# Reshaping a minibinder for a Hydrogenophaga VOC protein

The target is a VOC family protein from Hydrogenophaga. Its binding site consists mostly of strands, with neighboring loops and a short stretch of helix, and mixes aromatic residues with charged ones.

Target sequence: MAITKLRLAYHVHDDVAALSAFYEKALGFEYLFQDADRWLEMKVGDARFALASRAEAAEACRGPVLVFDSDDLEADADAIRRHGGEVTGQRDMGAHGRTLTARDPSGTVFQLFARPKGRHPT

The 69-residue binder meets this surface with its first helix and its second and third strands.

Starting binder: LPRYRAYMRVYKKRPGDERPILVAVREVDLGTNPDLVDDAAESVAFMASNKHPGATIGVDYRAEEVPPQ

This is the structural model for those sequences.
């Protein structure tokens, strides 16, 4: 099984509103929706970009976290471990799918997202 | 253009629990596009899952037009 696409990148920062103004005004990112001071999501072409508060991040980190779509989290977790990575957690979002948090061999945090089977938003 | 807000109730359920437990209530600004409510709910579930390992996250939600002032 394999990674199917880059789902989104989110940037962990203390002040979501202040930083979002930069991306919107200077770089022309398109505002989509905002959950208070916790999460603000924008669109760049077909890609999604978000700002997330430190309190909402998967791990204590600064800067971007890449989130990839997976069609088999268990197979990908095994592959991550075989190739020098570390799986640090798995999460269940019920009807929204499941996620996995990992570190690559350099220690960089990333996440995988698997949608529930039989569900294809368009 | 009218603006929209989503109201969400976030629940967690651990294996063995009989009922989900309410852990958060959220108000999400959708701007002028209520069709983003499913995407917003997904992001809220994603964030809550980071905070509640070992639990299944559920989100009940709806979008509403913001009344004019």
């Amino acid at each position: 099984m394999a990674i199917t696409k880059l789902r989104l990148a989110y940037h962990v920062h203390d002040d979501v509103a202040a930083l979002s103004a930069f991306y919107e005004k200077a770089l022309g990112f398109e505002y989509l929706f905002q959950d208070a001071d916790r999460w603000l999501e924008m669109k760049v072409g077909d890609a999604r970009f978000a700002l997330a508060s430190r309190a909402e991040a998967a791990e204590a980190c600064r800067g971007p976290v890449l989130v990839f779509d997976s069609d088999d989290l268990e197979a990908d977790a095994d592959a991550i471990r075989r190739h020098g990575g570390e799986v640090t957690g798995q999460r269940d979002m019920g009807a929204h799918g499941r996620t996995l948090t990992a570190r690559d061999p350099s220690g960089t945090v990333f996440q995988l997202f698997a949608r529930p089977k039989g569900r294809h938003p368009t | 253009l009218p603006r929209y807000r989503a109201y969400m109730r976030v629940y967690k359920k651990r294996p063995g629990d009989e009922r989900p437990i309410l852990v958060a209530v959220r108000e999400v600004d959708l701007g002028t596009n209520p069709d983003l409510v499913d995407d917003a709910a997904e992001s809220v579930a994603f964030m809550a899952s980071n905070k509640h390992p070992g639990a299944t996250i559920g989100v009940d939600y709806r979008a509403e037009e913001v009344p004019p002032q």

All structures and binding outcomes here are computer predictions, not measurements. Each round modifies the reference, meaning the best design so far. Substitutions are always in the binder, and target residues are labeled as such.

## Round 1: L36Q and I57R

What L36Q and I57R do, basically, is leave predicted binding as it was. On the helix, Q36 keeps leucine's contact with target L32 but trades target F33 for a hydrogen bond to target R48. On the third strand, R57 loses a backbone hydrogen bond to target D92 and rests against target H96. Gains and losses may cancel, and the reference stays.

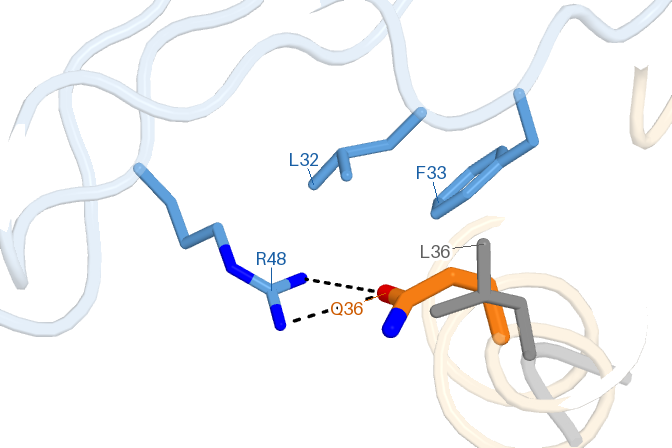
L36Q beside target L32, F33 and R48, with the old side chain gray, the new one orange and target residues blue. In every panel, a dashed line is a polar contact in that particular model; some don't hold up in repeat predictions, and the text doesn't count them.

## Round 2: F46T

For the F46T variant, binding probably deteriorates. The phenylalanine reaches from the helix into a pocket lined by target Y10, W39, M93, T99 and Q111, whereas threonine only grazes target M93. A small polar side chain likely leaves this space unfilled, so F46 stays.

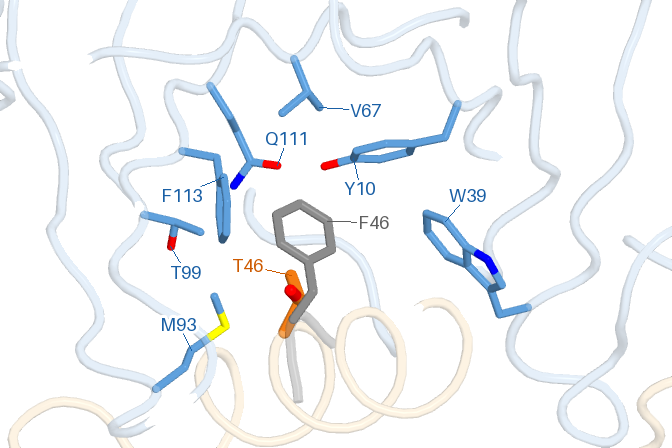
F46T among target Y10, W39, M93, T99 and Q111.

## Round 3: N50H

The N50H variant is predicted to bind far more strongly than the reference. Asparagine, late in the helix, hydrogen-bonds to the backbone of target E56 and lies against target A57 and A58. Histidine keeps all this and adds hydrogen bonds to target Q111 and the target A58 backbone. Its ring, which can both donate and accept, seems well suited to bridging these polar groups. This becomes the reference.

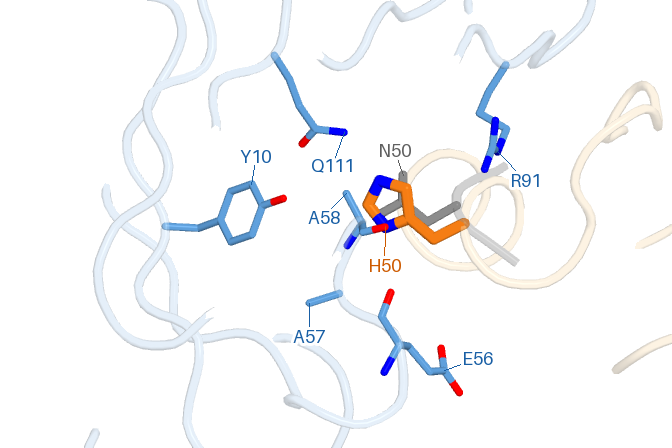
N50H with target E56, A57, A58 and Q111.

## Round 4: D29S

Our model estimates that D29S hardly changes binding. Serine gives up aspartate's hydrogen bond to target Y31, but the second strand still pairs with the backbone of target Q34. That pairing needs no particular side chain, which may explain the tolerance. The reference keeps D29.

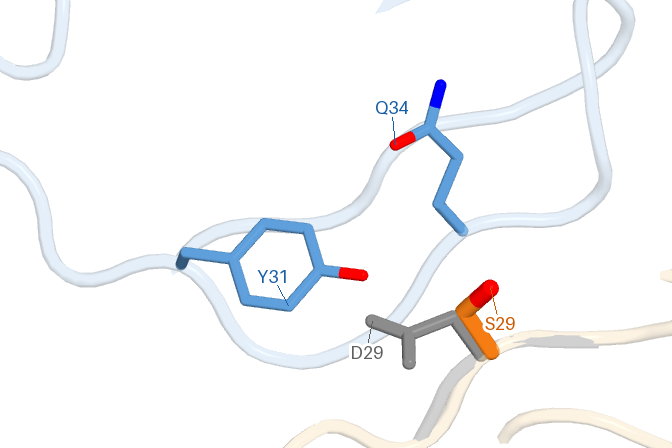
D29S beside target Y31 and Q34.

## Round 5: D29E, L30Y and E42Q

Together, D29E, L30Y and E42Q seem to hurt predicted binding. E29 keeps the pairing with target Q34, and Y30 settles against target F33, which leucine only brushed. However, binder V28 and L36 lose that ring, and Q42 replaces a salt bridge to target R7 with a hydrogen bond. The cost cannot be assigned to one substitution, and none is kept.

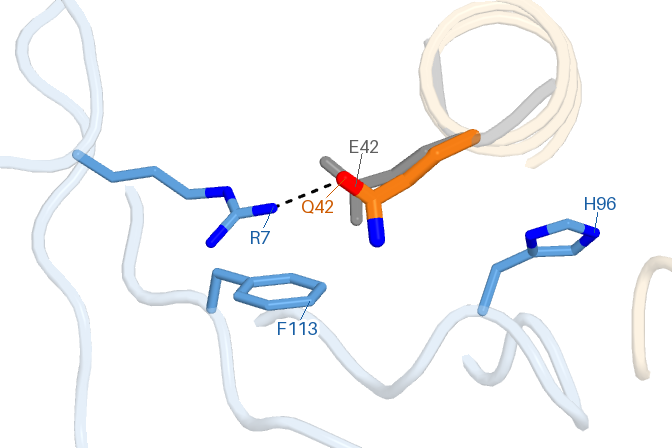
E42Q with target R7, H96 and F113.

## Round 6: E42N

Modeled here is E42N, and it appears to leave binding unaffected. The shorter, neutral side chain loses both the salt bridge to target R7 and the contact with target F113, and instead hydrogen-bonds to the backbone of target H96. This helix position evidently can do without a charge, though the reference retains E42.

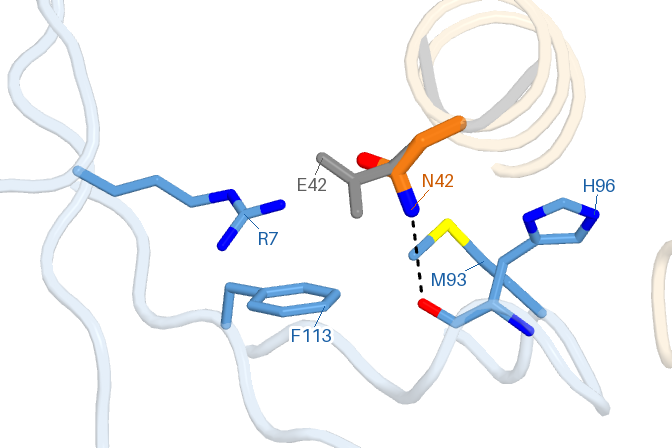
E42N with target R7, H96 and F113.

## Round 7: D39G and K51A

The basic effect of D39G with K51A is to reduce predicted binding. Glycine loses aspartate's salt bridge to target R48 and most of its contact with target F33, while alanine loses lysine's contact with target E56. Glycine also tends to destabilize helices. Either substitution could be responsible, and both are dropped.

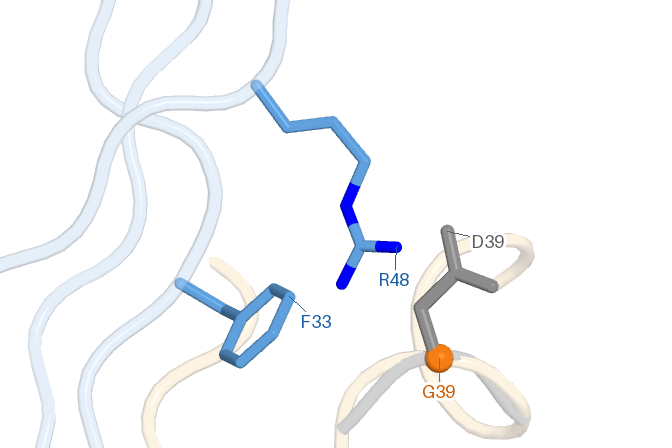
D39G beside target F33 and R48.

## Round 8: S49D and H50F

With S49D and H50F, binding probably deteriorates sharply. The model finds no reliable placement for the binder, so new contacts cannot be read. Phenylalanine cannot make histidine's side-chain hydrogen bonds, and aspartate puts a charge where serine nestled against target R91. Either or both may contribute, and the reference stands.

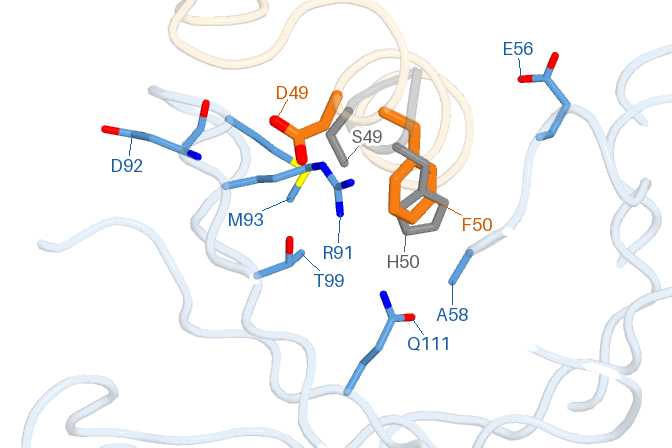
H50F and S49D near target E56, A58, R91 and Q111.

## Round 9: R26N and A45S

The variant carrying R26N and A45S is predicted to bind more strongly than the reference. On the second strand, arginine formed a salt bridge with target D35 but sat close to the positive target R38. Asparagine hydrogen-bonds to target D35 without that likely repulsion. On the helix, S45 keeps alanine's contacts with target M93 and H96 and adds a hydrogen bond to the latter. Either could help, and both enter the reference.

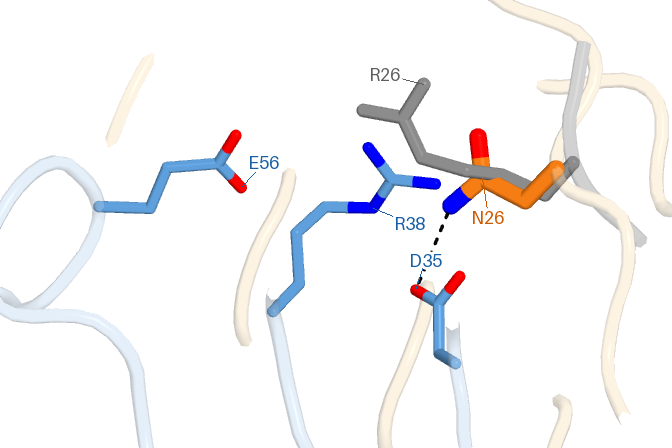
R26N with target D35 and R38.

## Round 10: D39Q

By our model's estimate, D39Q makes little difference to binding. Glutamine loses the salt bridge to target R48 but still lies against it and target F33, and hydrogen-bonds to target E41. Binder E42 picks up a salt bridge to target R48. Since that also happened in round 7, losing D39's charge alone probably does not explain the earlier decline. D39 stays.

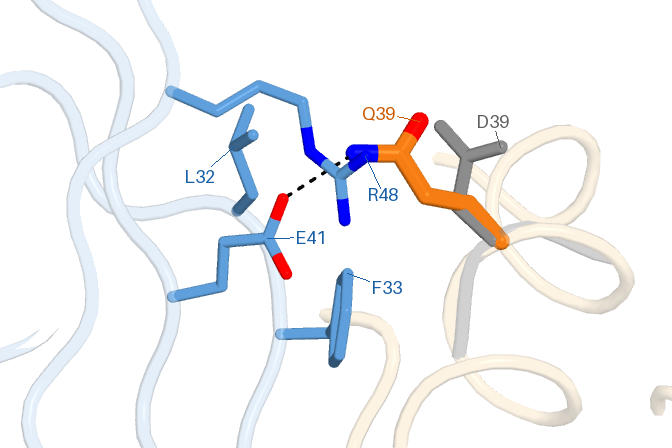
D39Q with target F33, E41 and R48.

## Round 11: T56K

T56K seems not to matter for predicted binding. On the third strand, threonine hydrogen-bonds to target D92, whereas lysine simply lies along target D92 and G94, forming no salt bridge. The exchange looks roughly even, and the reference is unchanged.

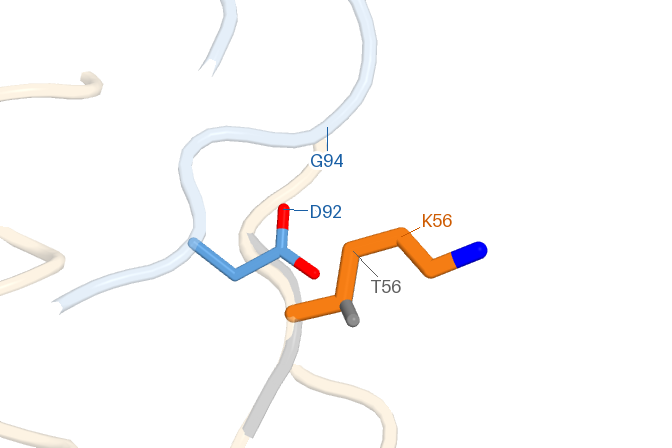
T56K beside target D92 and G94.

## Round 12: L36I, M47R and T56K

When L36I, M47R and T56K are modeled together, they appear to enhance binding. I36 covers target L32 and F33 as leucine did, and K56 repeats its contacts from round 11. On the helix, R47 keeps methionine's contacts with target W39 and E56 and adds salt bridges to target D35 and E56, despite the nearby target R38. That pairing with two acids is the likeliest explanation, although it is not isolated. All three join the reference.

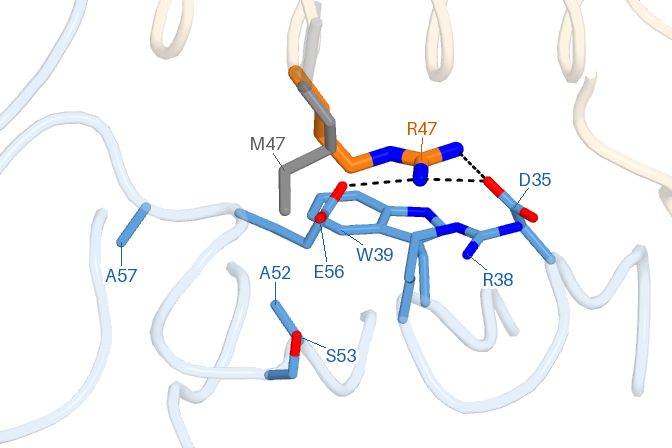
M47R among target D35, R38, W39 and E56.

## Round 13: I57M

What I57M does, in the model, is leave binding about where it was. Methionine retains isoleucine's contact with target M93 and its backbone hydrogen bond to target D92, losing the one to target G94. Either hydrophobic side chain seems adequate, and I57 remains.

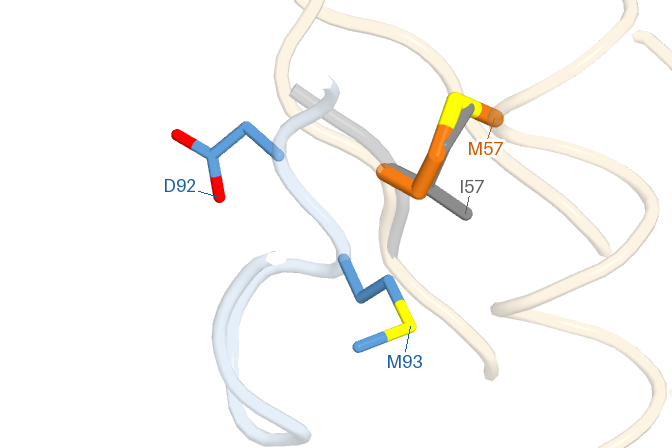
I57M beside target D92 and M93.

## Round 14: S43W and K51I

For the S43W and K51I variant, binding probably falls steeply. Serine touched target F33 and hydrogen-bonded to target W39. Tryptophan spreads over both, plus target D35 and E56, while I51 loses lysine's salt bridge to target E56. Binder E42 and S45 also lose polar contacts. The bulky ring may displace the helix, but the lost lysine could matter too. Neither is kept.

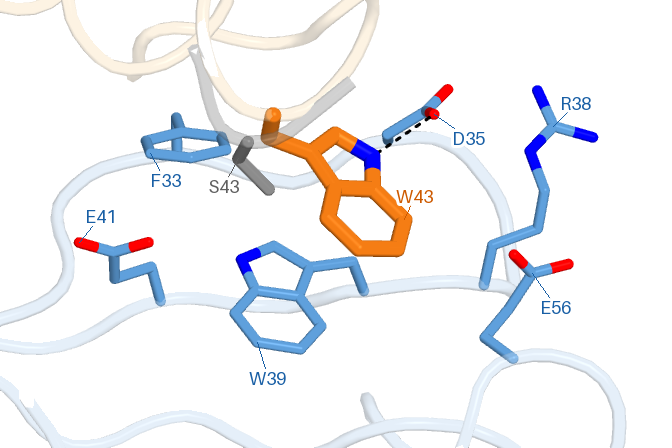
S43W among target F33, D35, W39 and E56.

## Round 15: N26H, S45A and H50Q

With N26H, S45A and H50Q, predicted binding is weaker than that of the reference. H26 still hydrogen-bonds to target D35 and now touches target R38. A45 loses serine's hydrogen bond to target H96. Q50 keeps histidine's hydrogen-bond partners but loses contact with target A57, hinting that ring shape matters too. Their separate effects are unresolved, and the reference holds.

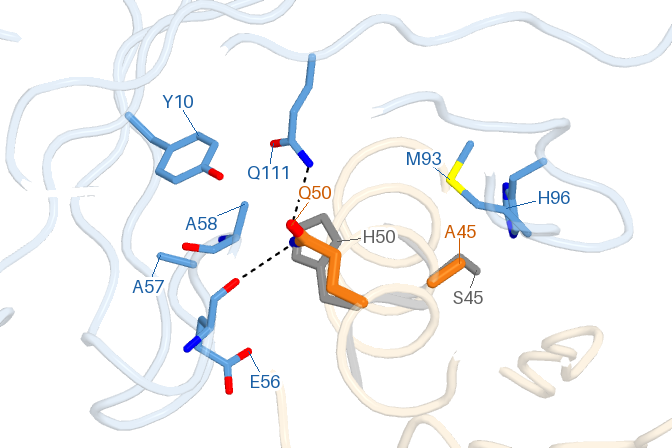
H50Q and S45A with target E56, A57, A58, H96 and Q111.

## Round 16: S49D and I57Q

Our model estimates that S49D with I57Q diminishes binding. Although its charge might seem suited to target R91, D49 loses serine's hold on that residue. Q57 still touches target M93 but loses the backbone hydrogen bonds to target D92 and G94. Binder F46 and H50 shed contacts too, suggesting a shifted helix. Both substitutions are discarded.

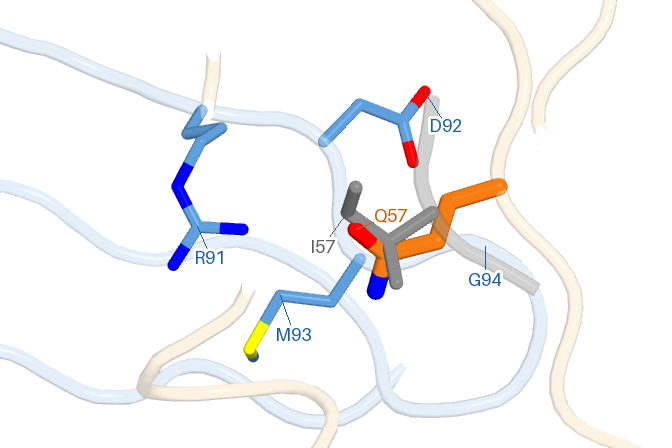
I57Q with target D92, M93 and G94.

## Round 17: A40F

A40F seems to hurt predicted binding. Alanine touches only target F33, while phenylalanine extends from the helix to target Q34 and D35 as well. Meanwhile, binder N26 loses target D35 and binder V28 loses target F33. The ring probably crowds out the second strand, so A40 stays.

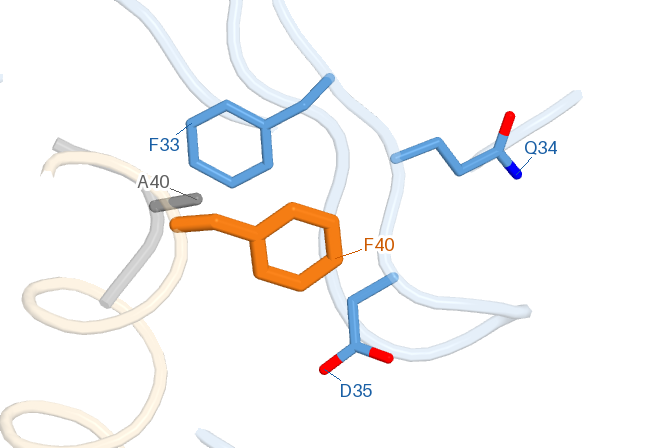
A40F against target F33, Q34 and D35.

## Round 18: R47M and H50N

Modeled together, R47M and H50N appear to impair binding severely. Both restore starting residues. M47 still touches target W39 and E56 but cannot form arginine's two salt bridges. N50 keeps hydrogen bonds to target E56 and Q111 but loses target A58 entirely. The result agrees with rounds 3 and 12 without separating the two effects, and the reference is retained.

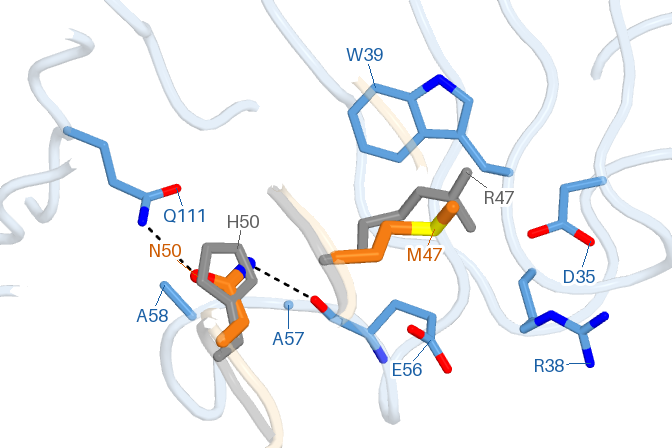
H50N and R47M with target D35, W39, E56, A58 and Q111.

## The resulting design

The best design comes from round 12 and carries R26N, L36I, A45S, M47R, N50H and T56K. Its interface is modeled with confidence, and its predicted binding is far stronger than that of the starting binder.

Final binder: LPRYRAYMRVYKKRPGDERPILVAVNEVDLGTNPDIVDDAAESVSFRASHKHPGAKIGVDYRAEEVPPQ

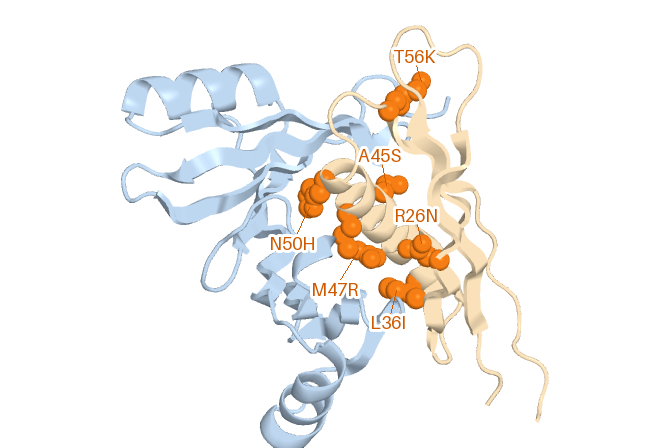
The final complex, with the target pale blue, the binder pale orange and side chains that differ from the start as orange spheres.

## What this target wants

The predictions favor a helix anchored by a large hydrophobic ring at binder position 46, near target Y10 and M93, and histidine at 50, linking target Q111 to the backbone of target E56 and A58. These two have direct support from single substitutions. Combined substitutions also favor arginine at 47 between target D35 and E56, a neutral hydrogen-bonding residue at 26, and serine at 45 facing target H96.

On either side, binder residues 29 and 57 pair with the target's backbone. Binder positions 29, 36, 39, 42, 56 and 57 tolerate some variation.

The predictions argue against shrinking binder F46 or adding bulk at 40. Tryptophan at 43, glycine at 39, aspartate at 49 and removal of K51 also look risky, though each appears only alongside another change. Around target F33 and D35, the model favors small helix side chains at 40 and probably 43, leaving room for the binder's neighboring strand.